# Nanobody replacements against L-fucose mutarotase

The target is L-fucose mutarotase from Actinomycetes.

Target sequence: MLLGIDPLLTGELLSALDAMGHSDGICVADAHFPAARLGRRVLDLPGAGTPAVVRAVRSVLPLDDTDPLDLMQPADDGRLPVQDELVTAARLDPAEARMVERHAFYDLAARCFVVVRTGETRTYGNAIVRKGVVPAAREGA

Starting nanobody, numbered sequentially along the chain: DVQLQESGGGLVQAGGSLRLSCAASGSLDGFNVVGWWRQAPGKEREFVARITSSRSILLADSVKGRFTISIDSAENTLALQMNRLKPEDTAVYYCFADLTRQYWGQGTQVTVSS

Co-folded model of the target and the binder:
């Protein structure tokens, strides 16, 4: 745990976030998600919900312009409360969240740089967050 | 911390134009996204427009074709050109900037009379 860093940002998670390139995804997965089967690199945060992890990630990660946030489309086409929490945690307008069909979401998650397996028990609590370019003025002016 | 200050608000007749400006104490190019939200009396704050560090622009459907967002890097100002104003555009307009957290201006009042 570090001063000024969200406690959920472990050394392993910080290392993964720093190593991600432009447009690379981090999948923040609920407890139902097949993270072990799909993820090339899996990190465990079993005590956290997905909105808390997304909020923590967003405190250090700039977002991609094109598809900053993907959410898994529920079976009944509605947006669930956990998904509203994910949009808020990402500090996005709801229109900037892309709803992705379940199997397409699996394919996108398999291509993510890292999958974080959480303790989120609400279904459809999954998100893919994509890294943007760190602004030039921030990188050393 | 970064300070944002809006200017250019005022009273205008329907069909008229206004140009809002937002000055920042730090470089606007140092944020992932900058933009505008507005809040009408008795309503929640609503999105208007944003421009990213790579200059990707998004406008709310209600203002598309009427409003234009731009950054003047030389003046370090964010602008919102508002044309064909309607009474429904009456609101306090807030400049925002976001990187690791959001910063907000204090707002400038825009009033469109019918």
């Amino acid at each position: 745990m570090l001063l000024g860093i969200d406690p959920l940002l472990t050394g392993e998670l910080l290392s993964a976030l720093d190593a991600m390139g432009h447009s690379d995804g981090i999948c923040v997965a609920d407890a139902h998600f097949p993270a072990a089967r799909l993820g090339r690199r899996v990190l465990d945060l079993p005590g956290a919900g997905t909105p808390a992890v997304v909020r923590a990630v967003r405190s250090v990660l700039p977002l991609d312009d094109t598809d900053p946030l993907d959410l898994m489309q529920p079976a009944d086409d509605g947006r669930l409360p956990v998904q509203d929490e994910l949009v808020t945690a990402a500090r996005l307008d709801p229109a900037e969240a892309r709803m992705v069909e379940r199997h397409a979401f699996y394919d996108l998650a398999a291509r993510c740089f890292v999958v974080v397996r959480t303790g989120e028990t609400r279904t459809y609590g999954n998100a893919i967050v994509r890294k943007g370019v760190v602004p030039a003025a921030r990188e050393g002016a | 911390d970064v300070q944002l200050q809006e200017s250019g608000g005022g009273l205008v007749q329907a069909g008229g134009s206004l140009r809002l400006s937002c000055a920042a104490s730090g470089s606007l190019d140092g944020f992932n996204v900058v933009g505008w939200w507005r809040q009408a009396p008795g309503k929640e704050r609503e999105f208007v427009a944003r421009i990213t560090s790579s200059r990707s622009i998004l406008l709310a459907d209600s203002v598309k074709g009427r409003f234009t967002i731009s950054i003047d890097s030389a003046e370090n100002t964010l602008a919102l050109q508002m044309n064909r104003l309607k009474p429904e555009d009456t609101a306090v307009y807030y400049c925002f900037a976001d990187l690791t957290r959001q910063y907000w201006g204090q707002g400038t009042q825009v009033t469109v009379s019918s």

All structures and binding outcomes here are computed predictions, not measurements.

## D98M

In CDR3 of the starting nanobody, our first reference, Asp98 forms salt bridges with the target's Arg58 and Arg91. What happens with methionine in its place?

Predicted affinity is lower, and the model cannot place the variant with confidence. Methionine is uncharged, so the likely cost is the lost pairing with the arginines.

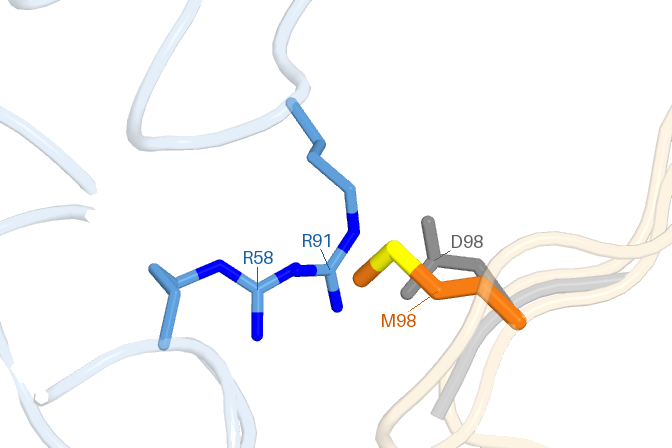
D98M laid onto the reference pose near the target's Arg58 and Arg91, with the old side chain gray, the new one orange and target residues blue. In every panel, a dashed line is a polar contact in that particular model; the discussion ignores those that don't recur across predictions.

## Q102E

Gln102, also in CDR3, rests against the target's Arg91. How does the similarly shaped but negative glutamate compare?

The variant ranks about level with the reference and is set aside. Glu102 still lies against Arg91 without forming a salt bridge, which may explain why the charge adds nothing evident.

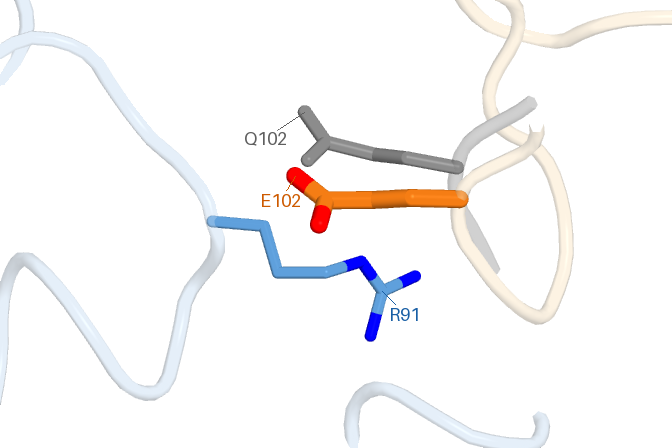
Q102E beside the target's Arg91.

## D98N

Asparagine is nearly the shape of aspartate, but neutral. How does it fare at binder position 98, where aspartate pairs with the target's Arg58 and Arg91?

It underperforms in silico, and no reliable pose emerges. Since size hardly changes, the negative charge is probably what matters.

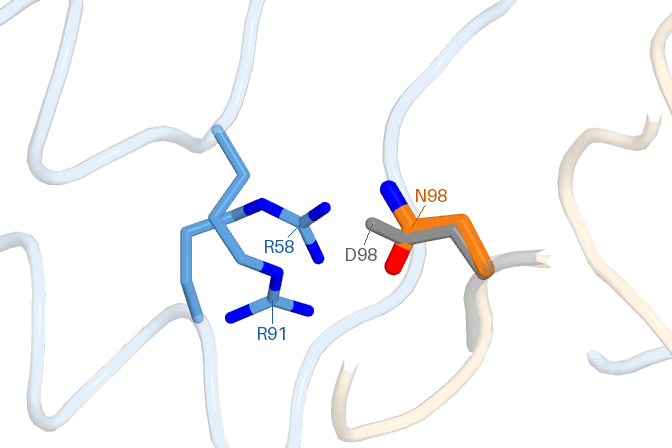
D98N overlaid on the reference pose, with the target's Arg58 and Arg91.

## L58K

The binder's Leu58, in CDR2, lies against the target's Glu96. What does lysine do here?

Predicted affinity is higher, and this variant becomes the reference. Lys58 keeps the contact with Glu96. No salt bridge appears, but a positive side chain plausibly suits an acidic neighbor better than leucine does.

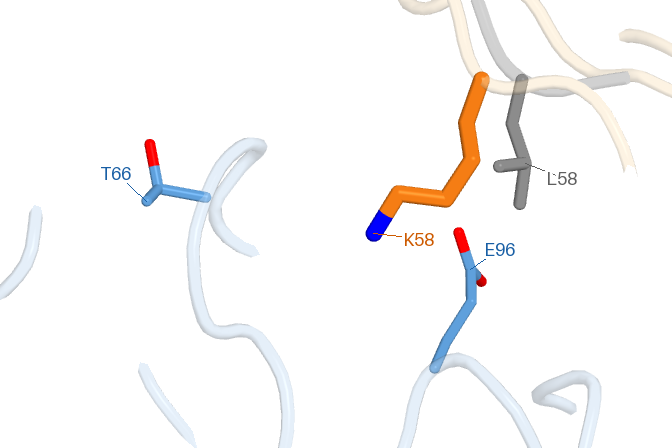
L58K with the target's Thr66 and Glu96.

## R50H

Arg50, in CDR2, makes a salt bridge to the target's Glu96. What follows when histidine takes its place?

The variant ranks lower than the reference, and its placement is uncertain. Histidine is mostly neutral, and its rigid ring may be poorly positioned to keep a polar link to Glu96.

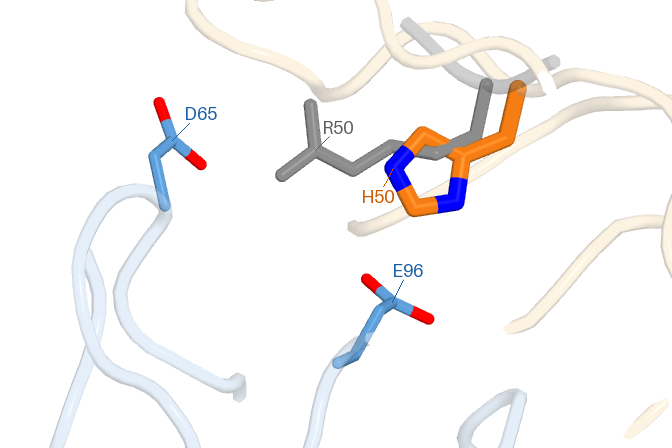
R50H near the target's Asp65 and Glu96.

## G26K

Gly26, in CDR1, has no consistent contact with the target. What is the effect of a long, positive lysine?

Predicted affinity is essentially unchanged, so glycine stays. Lys26 finds no lasting partner either, suggesting that this position lies outside the working interface.

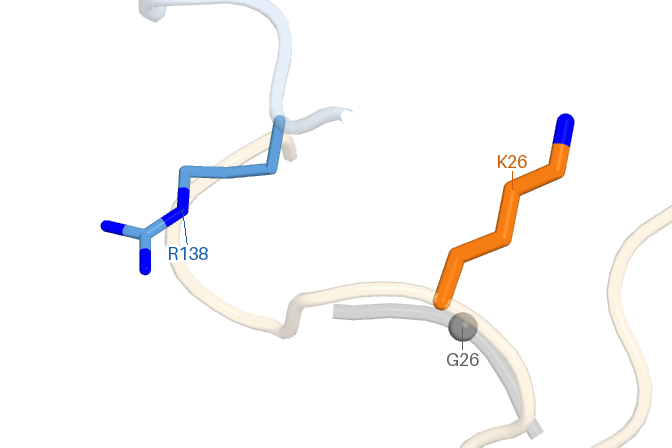
G26K and the target's Arg138.

## L99F

Leu99, in CDR3, nestles against the target's Pro135, while its backbone hydrogen-bonds to the target's Arg91. How does the larger phenylalanine compare?

The replacement is expected to hurt, and the model settles on no dependable pose. Both residues are hydrophobic, so shape is the likelier cause: a rigid ring may fit badly beside Pro135 and disturb the backbone bond.

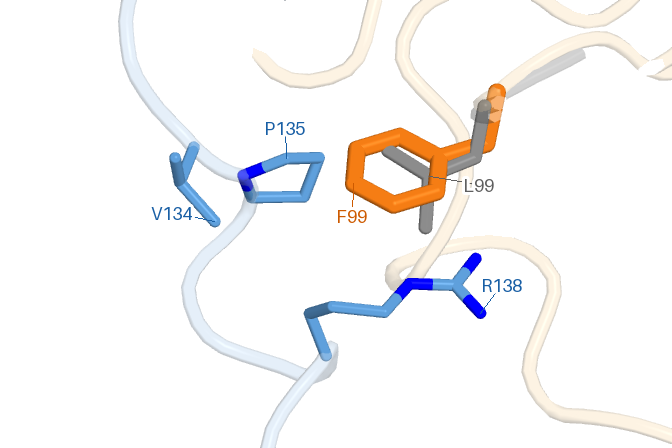
L99F among the target's Val134, Pro135 and Arg138.

## R50I

What if the binder's Arg50, the salt-bridge partner of the target's Glu96, becomes isoleucine?

This variant ranks far lower and cannot be positioned reliably. Isoleucine offers the carboxylate neither charge nor a side-chain hydrogen bond, which may be why it costs more than histidine.

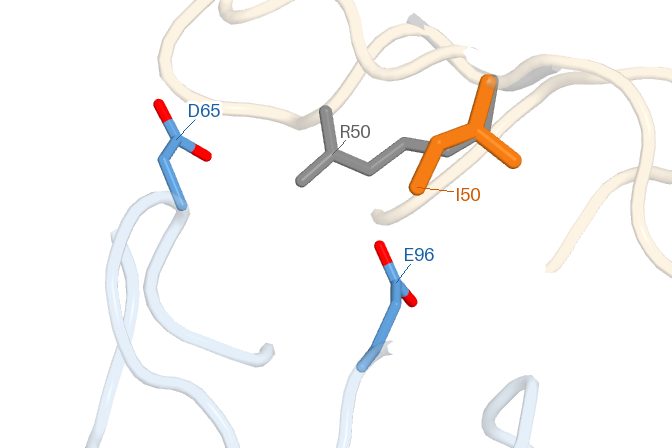
R50I superimposed on the reference pose, with the target's Asp65 and Glu96.

## D98W

The binder's Asp98 still bridges the target's Arg58 and Arg91. How does tryptophan, the largest side chain, perform there?

Predicted affinity is much lower, with no trustworthy pose. Like methionine and asparagine, tryptophan removes the charge, and its bulk probably adds crowding.

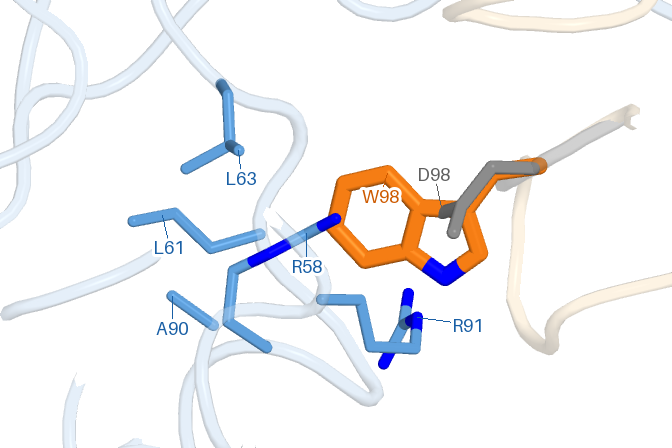
D98W laid onto the reference pose amid the target's Arg58, Leu61, Leu63, Ala90 and Arg91.

## T52F

Thr52, in CDR2, touches the target's Asp65 and hydrogen-bonds to it. What comes of trading its hydroxyl for the ring of phenylalanine?

The variant outperforms the reference by a wide margin in silico and takes over that role, carrying Lys58 along. The hydrogen bond is gone, but Phe52 spreads across the target's Leu63, Asp64 and Asp65. Covering more of this loop seems to be worth more than the lost bond, which water could readily replace.

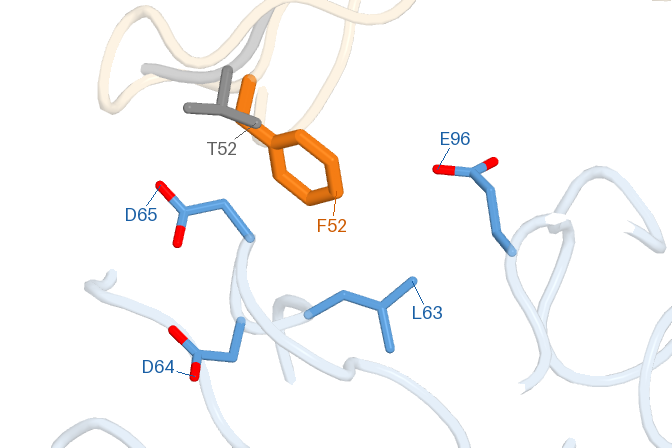
T52F with the target's Leu63, Asp64, Asp65 and Glu96.

## S27A

Ser27, in CDR1, makes no persistent target contact in the reference. What does removing its hydroxyl do?

The ranking hardly moves, and serine is retained. Ala27 does meet the target's Arg138, but so small a contact probably contributes little.

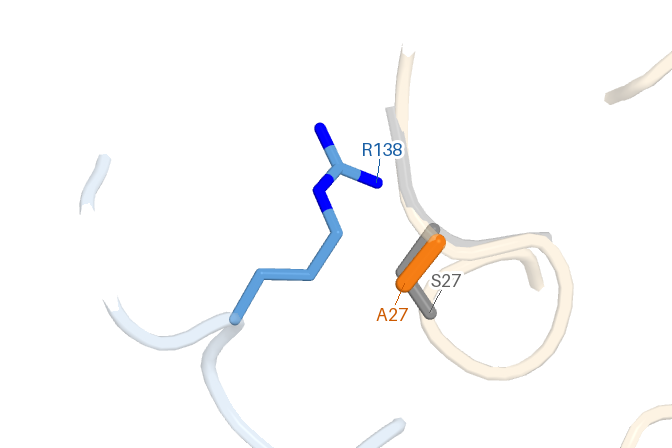
S27A next to the target's Arg138.

## R50N

In the reference, which now carries Phe52, Arg50 lies against the target's Glu96 and forms a salt bridge with it. How does the short, polar asparagine do?

Predicted affinity holds about steady, so the reference keeps arginine. Asn50 hydrogen-bonds to Glu96. Elsewhere, the backbone of the binder's Phe47 gains a hydrogen bond to the target's Asp93, and the binder's Gln102 gains one to the backbone of the target's Arg91.

A well-placed polar group can apparently substitute for the charge. However, histidine and isoleucine were tested without Phe52, so the ring may also be cushioning this replacement.

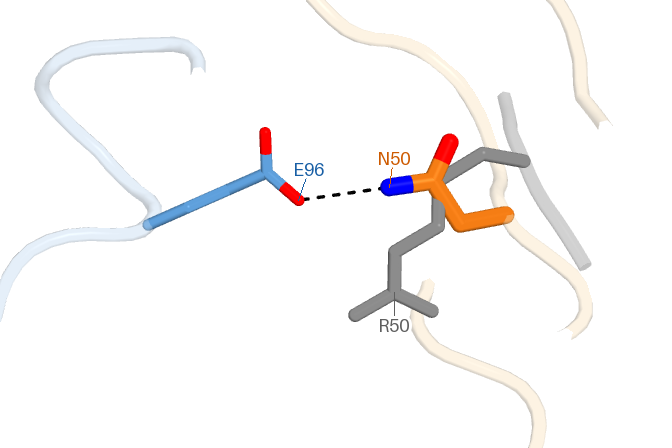
R50N facing the target's Glu96.

## V33R

Val33, in CDR1, does not regularly touch the target. What changes with a long, positively charged arginine?

The replacement is expected to help, and it joins Lys58 and Phe52 in a new reference. Arg33 hydrogen-bonds to the backbone of the target's Arg91, though it also comes close to the like charge of the target's Arg58. The new bond presumably outweighs the repulsion, perhaps eased by the binder's acidic Asp98.

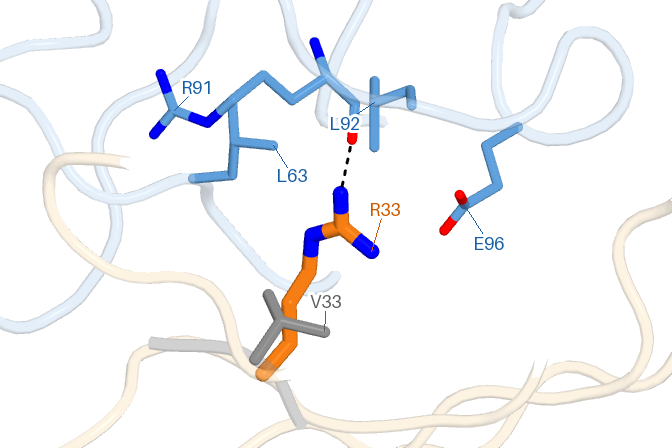
V33R with the target's Leu63, Arg91, Leu92 and Glu96.

## F52L

The binder's Phe52 covers the target's Leu63, Asp64 and Asp65. How does leucine, hydrophobic but smaller, compare?

The variant underperforms in silico, so phenylalanine remains. Leu52 reaches only Asp65, and the pose shifts. The binder's Asn32 and Ser56 no longer rest on the target's Pro62 and Asp65, respectively, and Arg33 moves away from the target's Arg58.

The binder also gains contacts: Arg33 with the target's Leu92, Thr100 with its Val60, and a backbone hydrogen bond from Leu99 to its Arg58. These apparently do not compensate. As with threonine, the comparison suggests that the broad ring is what suits this loop.

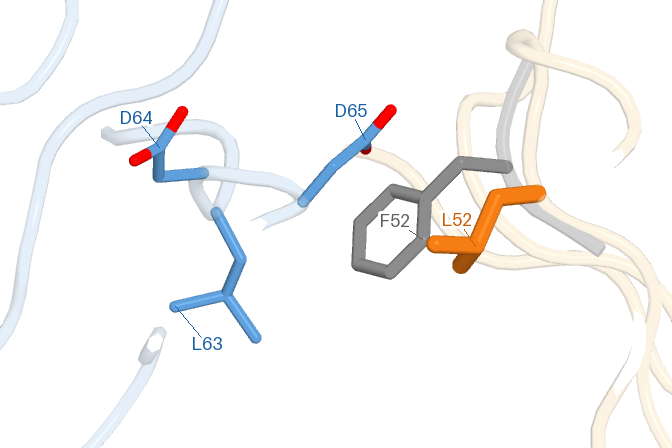
F52L beside the target's Leu63, Asp64 and Asp65.

## Y103F

Tyr103, at the end of CDR3, only grazes the target's Ala141. What happens when it loses its hydroxyl?

Predicted affinity is about the same, and the reference stands. Phe103 has no sustained target contact, so the original touch probably counts for little.

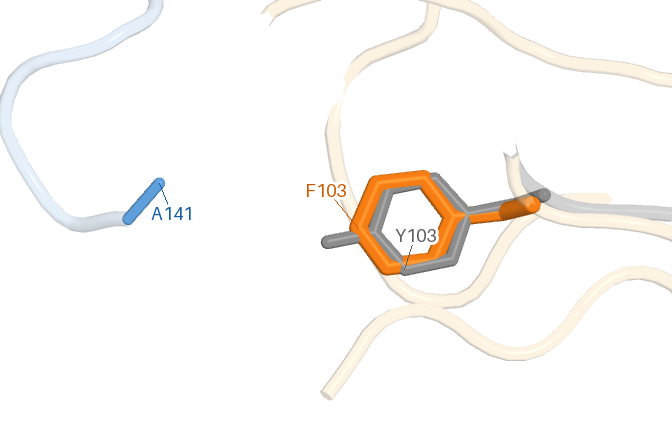
Y103F near the target's Ala141.

## Y103I

What if the binder's Tyr103, with its faint contact to the target's Ala141, gives way to the branched isoleucine?

The variant ranks alongside the reference, and tyrosine is kept. Ile103 also stays out of regular contact, which suggests that the ring matters as little as the hydroxyl.

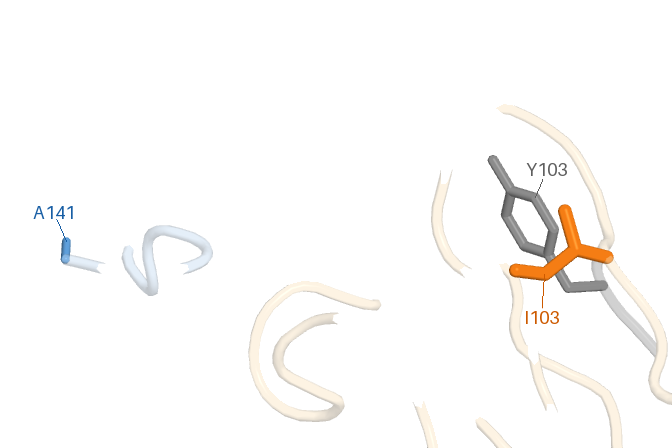
Y103I and the target's Ala141.

## The resulting design

The best design combines V33R, T52F and L58K. It ranks far higher than the starting nanobody, and its interface is modelled with confidence.

Final sequence: DVQLQESGGGLVQAGGSLRLSCAASGSLDGFNRVGWWRQAPGKEREFVARIFSSRSIKLADSVKGRFTISIDSAENTLALQMNRLKPEDTAVYYCFADLTRQYWGQGTQVTVSS

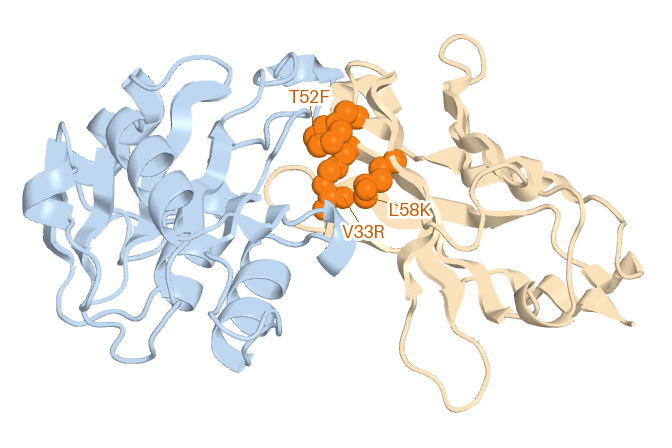
The whole final complex, with the target pale blue, the binder pale orange and the side chains that differ from the start as orange spheres.

## What this target wants from a binder

At the target's Arg58 and Arg91, the predictions favor a small acidic side chain, supplied by Asp98. Nearby, they favor Arg33, which reaches the backbone of Arg91, and Leu99, which bonds to Arg91 through its own backbone and fits against the target's Pro135.

Over the target's loop from Leu63 to Asp65, they favor a broad aromatic ring at binder position 52, the largest predicted gain. The binder's Asn32, Ser54 and Ser56 also contact this stretch, while framework Trp37 and Phe47 meet the target's Asp93, but none of these was varied.

Around the target's Glu96, the predictions favor positive or well-placed polar groups: lysine at binder position 58, which finally touches the target's Ala95 too, and arginine at 50, where asparagine does about as well in a design carrying Phe52.

The predictions argue against neutral residues at binder position 98, phenylalanine at 99, histidine or isoleucine at 50, and shrinking the ring at 52 to leucine. The replacements tried at binder positions 26, 27, 102 and 103 make little computed difference.